Interviewer: This site mixes oily aromatic side chains with charged loops. How does a binder cover the first without stranding the second?

Designer: That is the problem posed by this target, a DUF1579 domain-containing protein from Sandarakinorhabdus. Every structure and outcome here is a computed prediction, with nothing measured in the lab.

Interviewer: The target sequence is MSLAVLLAAASIPSLALPPPSPLNGLAGCWRVTGTVEGKPTTAIARGSRRLGGHYLLFELHGLNPKDPYDAAIIMAEAGPGQLTAWWMDSFGGPGSAAGKGGVVGAGFLISYDYGSAVFINRFTPQGQGWRWQIDARPTGKPATAFARYTLSPGRCGPGFSVF

The starting design, a 91-residue minibinder, is MALTDEEQEVMARKLRAAAERYRDDDDVDDFIKEVATLALRLSISLGDSQKSARDAAEEIRERAKKATTREEAERHLDELEELIEEVRRER

Co-folded model of the target and the binder:
């Protein structure tokens, strides 16, 4: 085998482009509409790459002026088709959880582990945005719906931050 | 895993805060959402040794979601507060 053939063989496997990360599709500003516990809910969200582009920060600001819910969800690729995440929100430290998941079709799923329950988050591309479903699954019991959202392109406004 | 004293205090404060935030609000849906969410969080914080309390929290959650008046939602908030107190007493 000539040196040129060996070099070509070593180069050919690395010429394939990695599949695009579905997390990149969360970048930008979103109007969030849907339900939590079956009740109408609206929010504004922003996805942005942070920490040298290694993480996607997804910020969610609920629009109830008497009790705006804020969340900061950090997500990252953790290997081929694999995702890791951390959920933080205005419930405080007891509301935080680590998440793991992966690519599913053109979207992704991340499950957040609270010990005696898992919150299963599914993101599916829909139109120019996303469908976002959250189910709560207590250990040993069936999952039940917690939240159902549609993300459509929107605006964040100046100075948007949940921090 | 059982609620710690700190977690019980956090839950009680959030229940009271919800009642105060929505006292004069015409939008009872937000109050119901908060009560149902807190009931869910209580149920998932209770382990197998607290199955009776966990089932009670799940029942309160489902009834709260069906509430149509502020008075009904306030009753369910009171039920949650009593359930947290019951869990503490059973230790």
């Amino acid at each position: 085998m000539s040196l040129a053939v060996l070099l070509a063989a070593a180069s050919i496997p690395s010429l394939a482009l990695p599949p695009p990360s579905p997390l990149n599709g969360l970048a930008g500003c979103w109007r969030v509409t849907g339900t939590v516990e079956g009740k109408p809910t609206t929010a504004i969200a922003r996805g942005s790459r942070r920490l040298g582009g290694h993480y996607l920060l997804f910020e969610l600001h609920g629009l109830n002026p008497k009790d705006p819910y804020d969340a900061a969800i950090i997500m990252a690729e953790a290997g081929p088709g694999q995702l890791t995440a951390w959920w933080m929100d205005s419930f405080g430290g007891p509301g935080s959880a680590a998440g793991k998941g992966g690519v599913v079709g053109a979207g992704f799923l991340i499950s957040y582990d609270y010990g005696s329950a898992v919150f299963i988050n599914r993101f599916t591309p829909q139109g120019q945005g996303w469908r976002w479903q959250i189910d709560a699954r207590p250990t040993g019991k069936p999952a039940t719906a917690f939240a159902r959202y549609t993300l459509s392109p929107g605006r964040c406004g100046p100075g948007f931050s949940v921090f | 895993m059982a609620l710690t004293d700190e977690e019980q205090e956090v839950m009680a404060r959030k229940l009271r805060a919800a009642a105060e935030r929505y006292r004069d609000d015409d939008d009872v849906d937000d109050f119901i959402k908060e009560v149902a969410t807190l009931a869910l969080r209580l149920s998932i914080s209770l382990g197998d040794s607290q199955k009776s309390a966990r089932d009670a929290a799940e029942e309160i959650r489902e009834r709260a979601k069906k509430a149509t008046t502020r008075e009904e939602a306030e009753r369910h908030l009171d039920e949650l507060e009593e359930l947290i107190e019951e869990v503490r007493r059973e230790r």

Swaps always refer to the binder. What does L15M+R21N do, in helix 1?

Designer: L15 has no lasting target contact, while R21 lies against target K66 and forms a salt bridge with target D67. The variant is predicted to bind more tightly and becomes the best design so far. N21 gives up the bridge but hydrogen-bonds to the K66 backbone, which may suit a short amide. M15 still makes no steady contact, though its share cannot be separated.

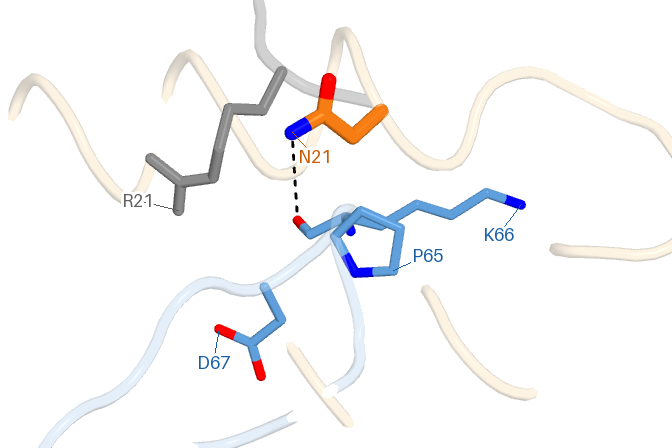
R21N beside target K66 and D67, with the old side chain gray, the new one orange and target residues blue. Throughout, dashed lines are the polar contacts of just the one model drawn; the text goes by what most predictions agree on, which may be fewer bonds.

Interviewer: Building on that, what about D30N+R54L?

Designer: D30, in helix 2, rests against target K39, and R54, in helix 3, against target S116. Predicted binding is much weaker, with no reliable placement of the binder, so both swaps are dropped. These contacts leave the cause unclear.

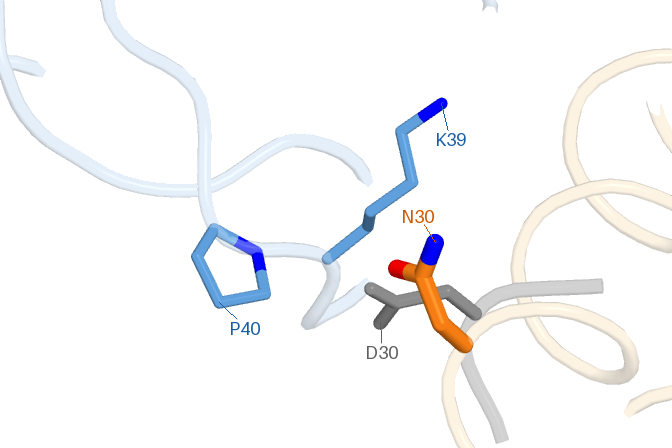
D30N near target K39 and P40.

Interviewer: And Y22F+D30K?

Designer: Y22, in helix 1, hydrogen-bonds to target N64 and touches target K66, while D30 still sits by target K39. The predicted effect is strongly negative, and the model cannot settle on a complex. Phenylalanine lacks the hydroxyl for that bond, and a lysine at 30 could repel K39.

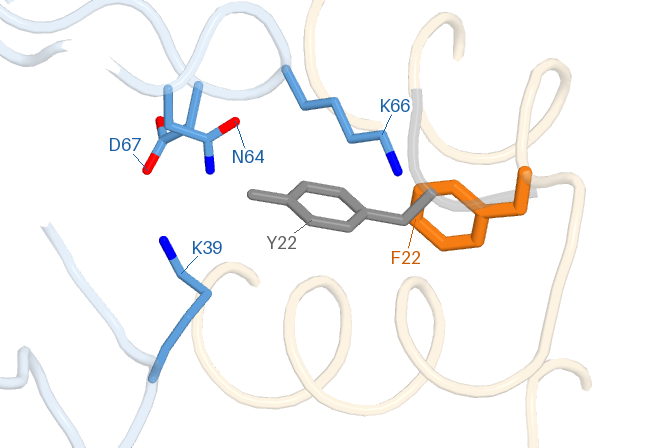
Y22F overlaid on the earlier pose, near target N64 and K66.

Interviewer: How does Y22R+D27L+R41F+R61Q fare?

Designer: Besides Y22's bond to target N64, it involves the salt bridges from loop residue D27 to target K66, from R41 in helix 2 to target D89, and from R61 in helix 3 to target E37. R41 also meets target Y69 and F91. The set is predicted to be highly deleterious, leaving no dependable pose. Removing so much charge pairing at once is a plausible cause.

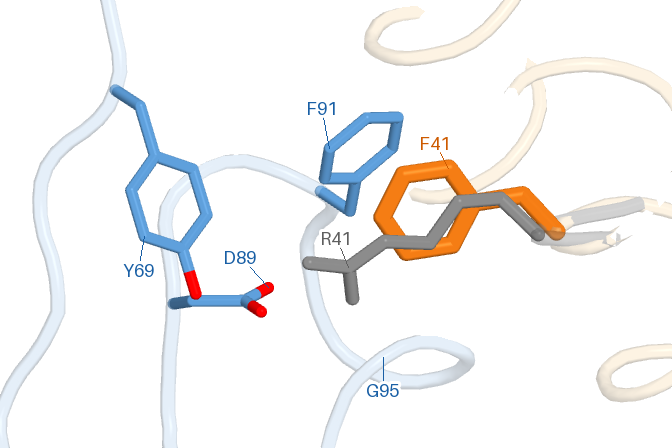
R41F overlaid on the earlier pose, among target Y69, D89 and F91.

Interviewer: What happens near the N-terminus with L3F+K14L?

Designer: L3 touches target P94, and K14, in helix 1, lies along target F91. This variant is predicted to bind far more weakly, and its position is uncertain. Lysine's long, flexible chain may fit that ring better than branched leucine, though the bulkier F3 could also matter.

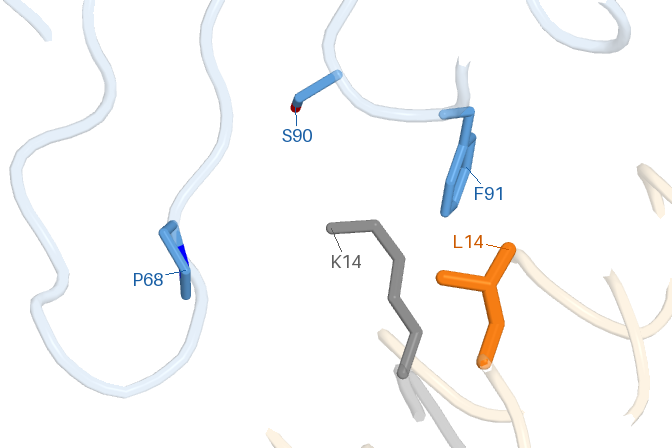
K14L beside target S90 and F91.

Interviewer: What about E34K+A36G, both in helix 2?

Designer: E34 forms a salt bridge with target K39 but also sits near the like-charged target D67. A36 just grazes target E37. The predicted effect is sharply negative, with no trustworthy complex. Reversing the charge may merely trade one repulsion for another, and glycine tends to loosen a helix.

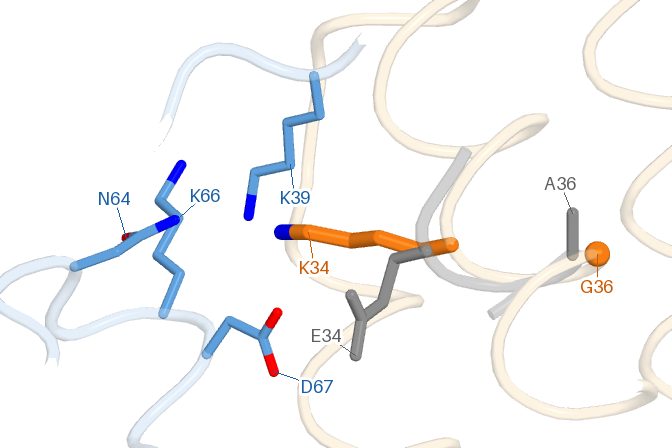
E34K+A36G near target K39, N64 and D67.

Interviewer: What comes of D30S+R54A?

Designer: D30 again starts against target K39, and R54 against target S116. Predicted binding is much stronger, making this the best design so far. S30 hydrogen-bonds to target N64, while A54 has no lasting contact. Elsewhere, binder K14 gains a bond to the backbone of target S90, and binder D25 replaces D27 as the partner of target K66. Since asparagine and leucine fare poorly at these same positions, small size may be what helps, at one or both.

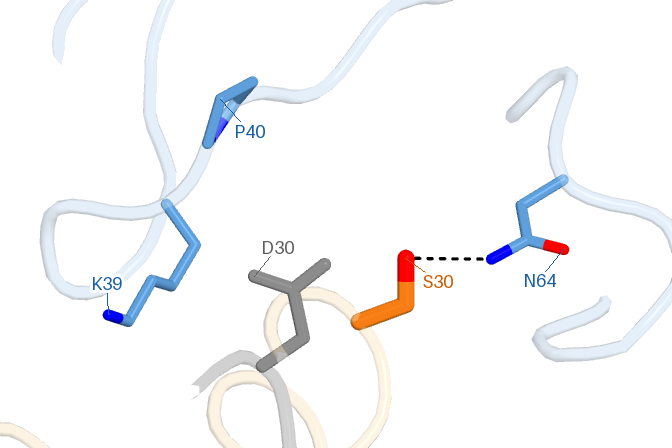
D30S with target K39, P40 and N64.

Interviewer: From that design, what does L40A+A67L do?

Designer: L40, in helix 2, nestles against target F119 and F146, and loop residue A67 only brushes target K39. The pair is predicted to be very deleterious, and no convincing pose emerges. Alanine probably leaves a gap beside those rings, though the loop swap may contribute.

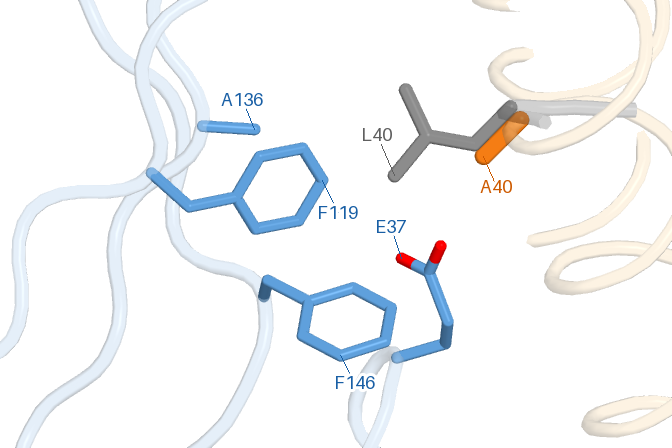
L40A overlaid on the earlier pose, facing target F119, A136 and F146.

Interviewer: And E7Q+E34V+T37V+K51E?

Designer: E7, in helix 1, touches target P94, and T37, in helix 2, touches target F146. E34 lies near target D67 and K51, in helix 3, near target K141, each facing its own charge. The predicted effect is positive, and this is now the best design so far. V37 reaches target F91 as well as F146, V34 rests against D67, Q7 keeps P94, and E51 has no steady contact. Relieving repulsion and replacing threonine's hydroxyl with a methyl beside aromatic rings both make sense, but neither is tested alone.

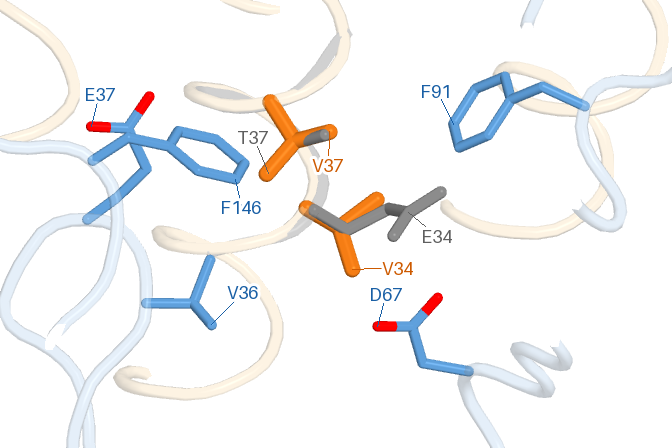
T37V+E34V with target D67, F91 and F146.

Interviewer: With those carried forward, what about N21E+R61Y?

Designer: N21 bonds to the backbone of target K66. R61 pairs with target E37 and hydrogen-bonds to target T144 and the backbone of A145. Predicted binding is far weaker, with no reliable arrangement. Glutamate would bring negative charge near target D67, and tyrosine cannot reproduce arginine's salt bridge.

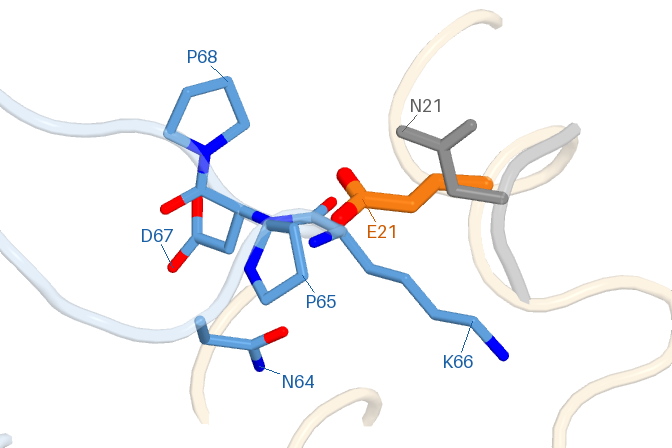
N21E overlaid on the earlier pose, beside target K66 and D67.

Interviewer: How does V10L+K14L turn out?

Designer: Both helix 1 residues touch target F91, and K14 also bonds to the backbone of target S90. The predicted effect is heavily negative, and the binder finds no clear seat. Leucine cannot donate that side-chain bond. K14L has now appeared in two poor variants, which casts suspicion on it without isolating it.

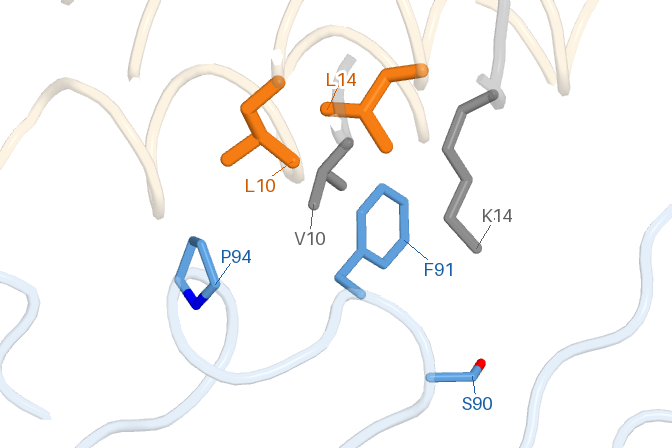
K14L+V10L overlaid on the earlier pose, around target S90 and F91.

Interviewer: What about K14M+I32K+A36P+L40G?

Designer: K14 holds target S90 and F91. Along helix 2, I32 touches target K39, A36 target E37, and L40 target F119 and F146. The variant is predicted to bind much more weakly, without a credible pose. Proline and glycine could disrupt the helix, K32 would face another lysine, and methionine lacks K14's amino group.

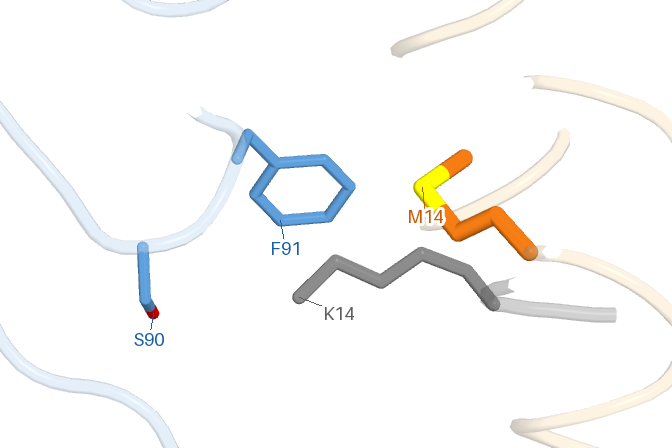
K14M overlaid on the earlier pose, by target S90 and F91.

Interviewer: And V37K+L40F?

Designer: V37 contacts target F91 and F146, and L40 contacts target F119 and F146. These swaps are predicted to be strongly deleterious, and the docking becomes uncertain. Lysine would put a charge among the rings, and phenylalanine may crowd them. Variants with smaller residues at 40 also fare badly, hinting that leucine is about the size that fits.

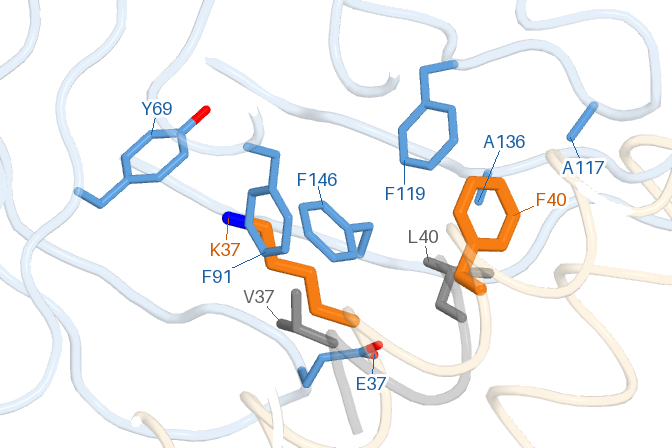
L40F+V37K overlaid on the earlier pose, among target F91, F119 and F146.

Interviewer: What does I32Q+D48L do?

Designer: I32 leans on target K39, and D48, in the loop after helix 2, on target S116. Predicted binding is a great deal weaker, with no well-defined complex. Such modest contacts do not explain so large a loss.

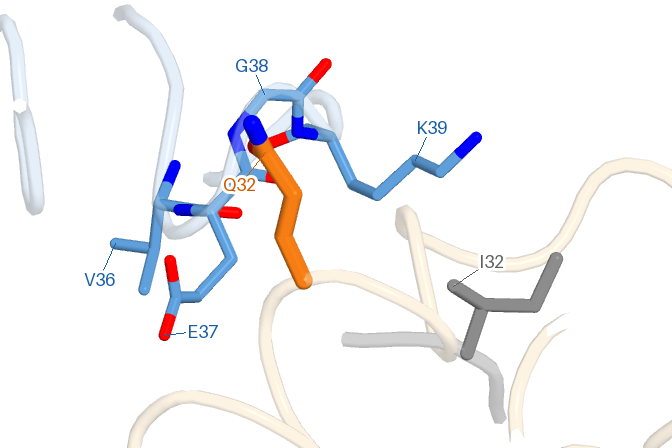
I32Q overlaid on the earlier pose, near target G38 and K39.

Interviewer: How about E6D+V37Y?

Designer: E6, in helix 1, touches target P94, while V37 meets target F91 and F146. The predicted effect is again strongly negative, and no pose can be trusted. Tyrosine may be too large for a spot that accepts threonine and valine, although the shorter D6 could share the blame.

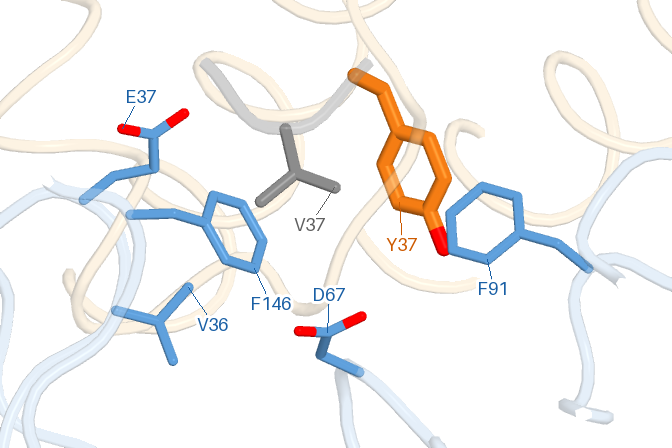
V37Y overlaid on the earlier pose, by target F91 and F146.

Interviewer: And I44K+D48N?

Designer: I44, late in helix 2, covers target A117 and F119, and its backbone hydrogen-bonds to target S116, which D48 also touches. This variant is predicted to bind far more weakly, and its placement is unresolved. A charged lysine probably suits that nonpolar surface poorly, though losing D48 may count too.

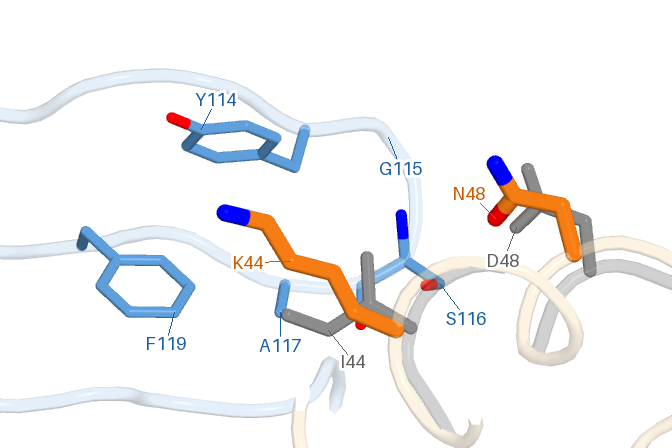
I44K+D48N overlaid on the earlier pose, near target S116, A117 and F119.

Interviewer: What happens with A36L+I44G?

Designer: A36 touches target E37, and I44 has those contacts with target S116, A117 and F119. Predicted binding is much weaker, although a pose survives. L36 still touches E37 and G44 keeps a backbone bond to S116, but the packing against A117 and F119 disappears, as does binder K65's salt bridge with E37. That suggests the backbone bond cannot substitute for isoleucine's side chain, though L36 may also disturb the area around E37.

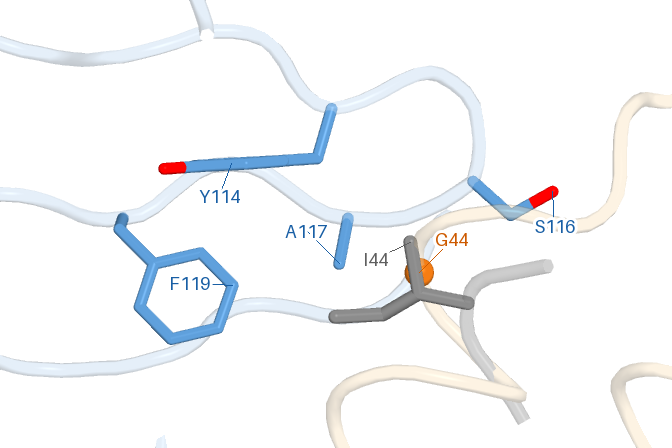
I44G beside target S116, A117 and F119.

Interviewer: Which design is best overall?

Designer: The one carrying E7Q+L15M+R21N+D30S+E34V+T37V+K51E+R54A. It is predicted to bind much more tightly than the start, with a confidently modelled interface. Its sequence is MALTDEQQEVMARKMRAAAENYRDDDDVDSFIKVVAVLALRLSISLGDSQESAADAAEEIRERAKKATTREEAERHLDELEELIEEVRRER

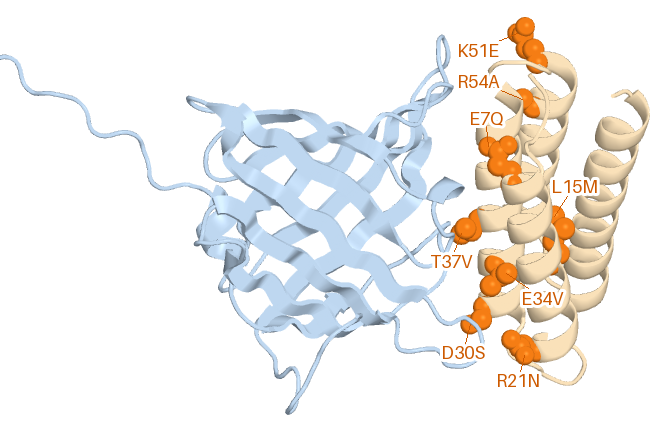
The final complex, with the target pale blue, the binder pale orange and side chains that differ from the start as orange spheres.

Interviewer: So what does this target want from a binder?

Designer: The predictions favor a closely fitted aliphatic face on helix 2, with binder V37, L38, L40 and I44 covering target F91, F146, F119 and A117. Around it they favor matched polar partners: binder K14 for the backbone of target S90, N21 for the backbone of target K66, and Y22 and a small S30 for target N64. Binder D25, R41 and R61 supply opposite charges for target K66, D89 and E37, while an uncharged residue at binder position 34 suits the neighborhood of target D67.

They disfavor charge or extra bulk in the aromatic patch, trimming binder L40 or I44, putting glycine or proline in helix 2, and stripping away the polar partners. Because every variant combines swaps, these preferences are inferences from patterns across variants.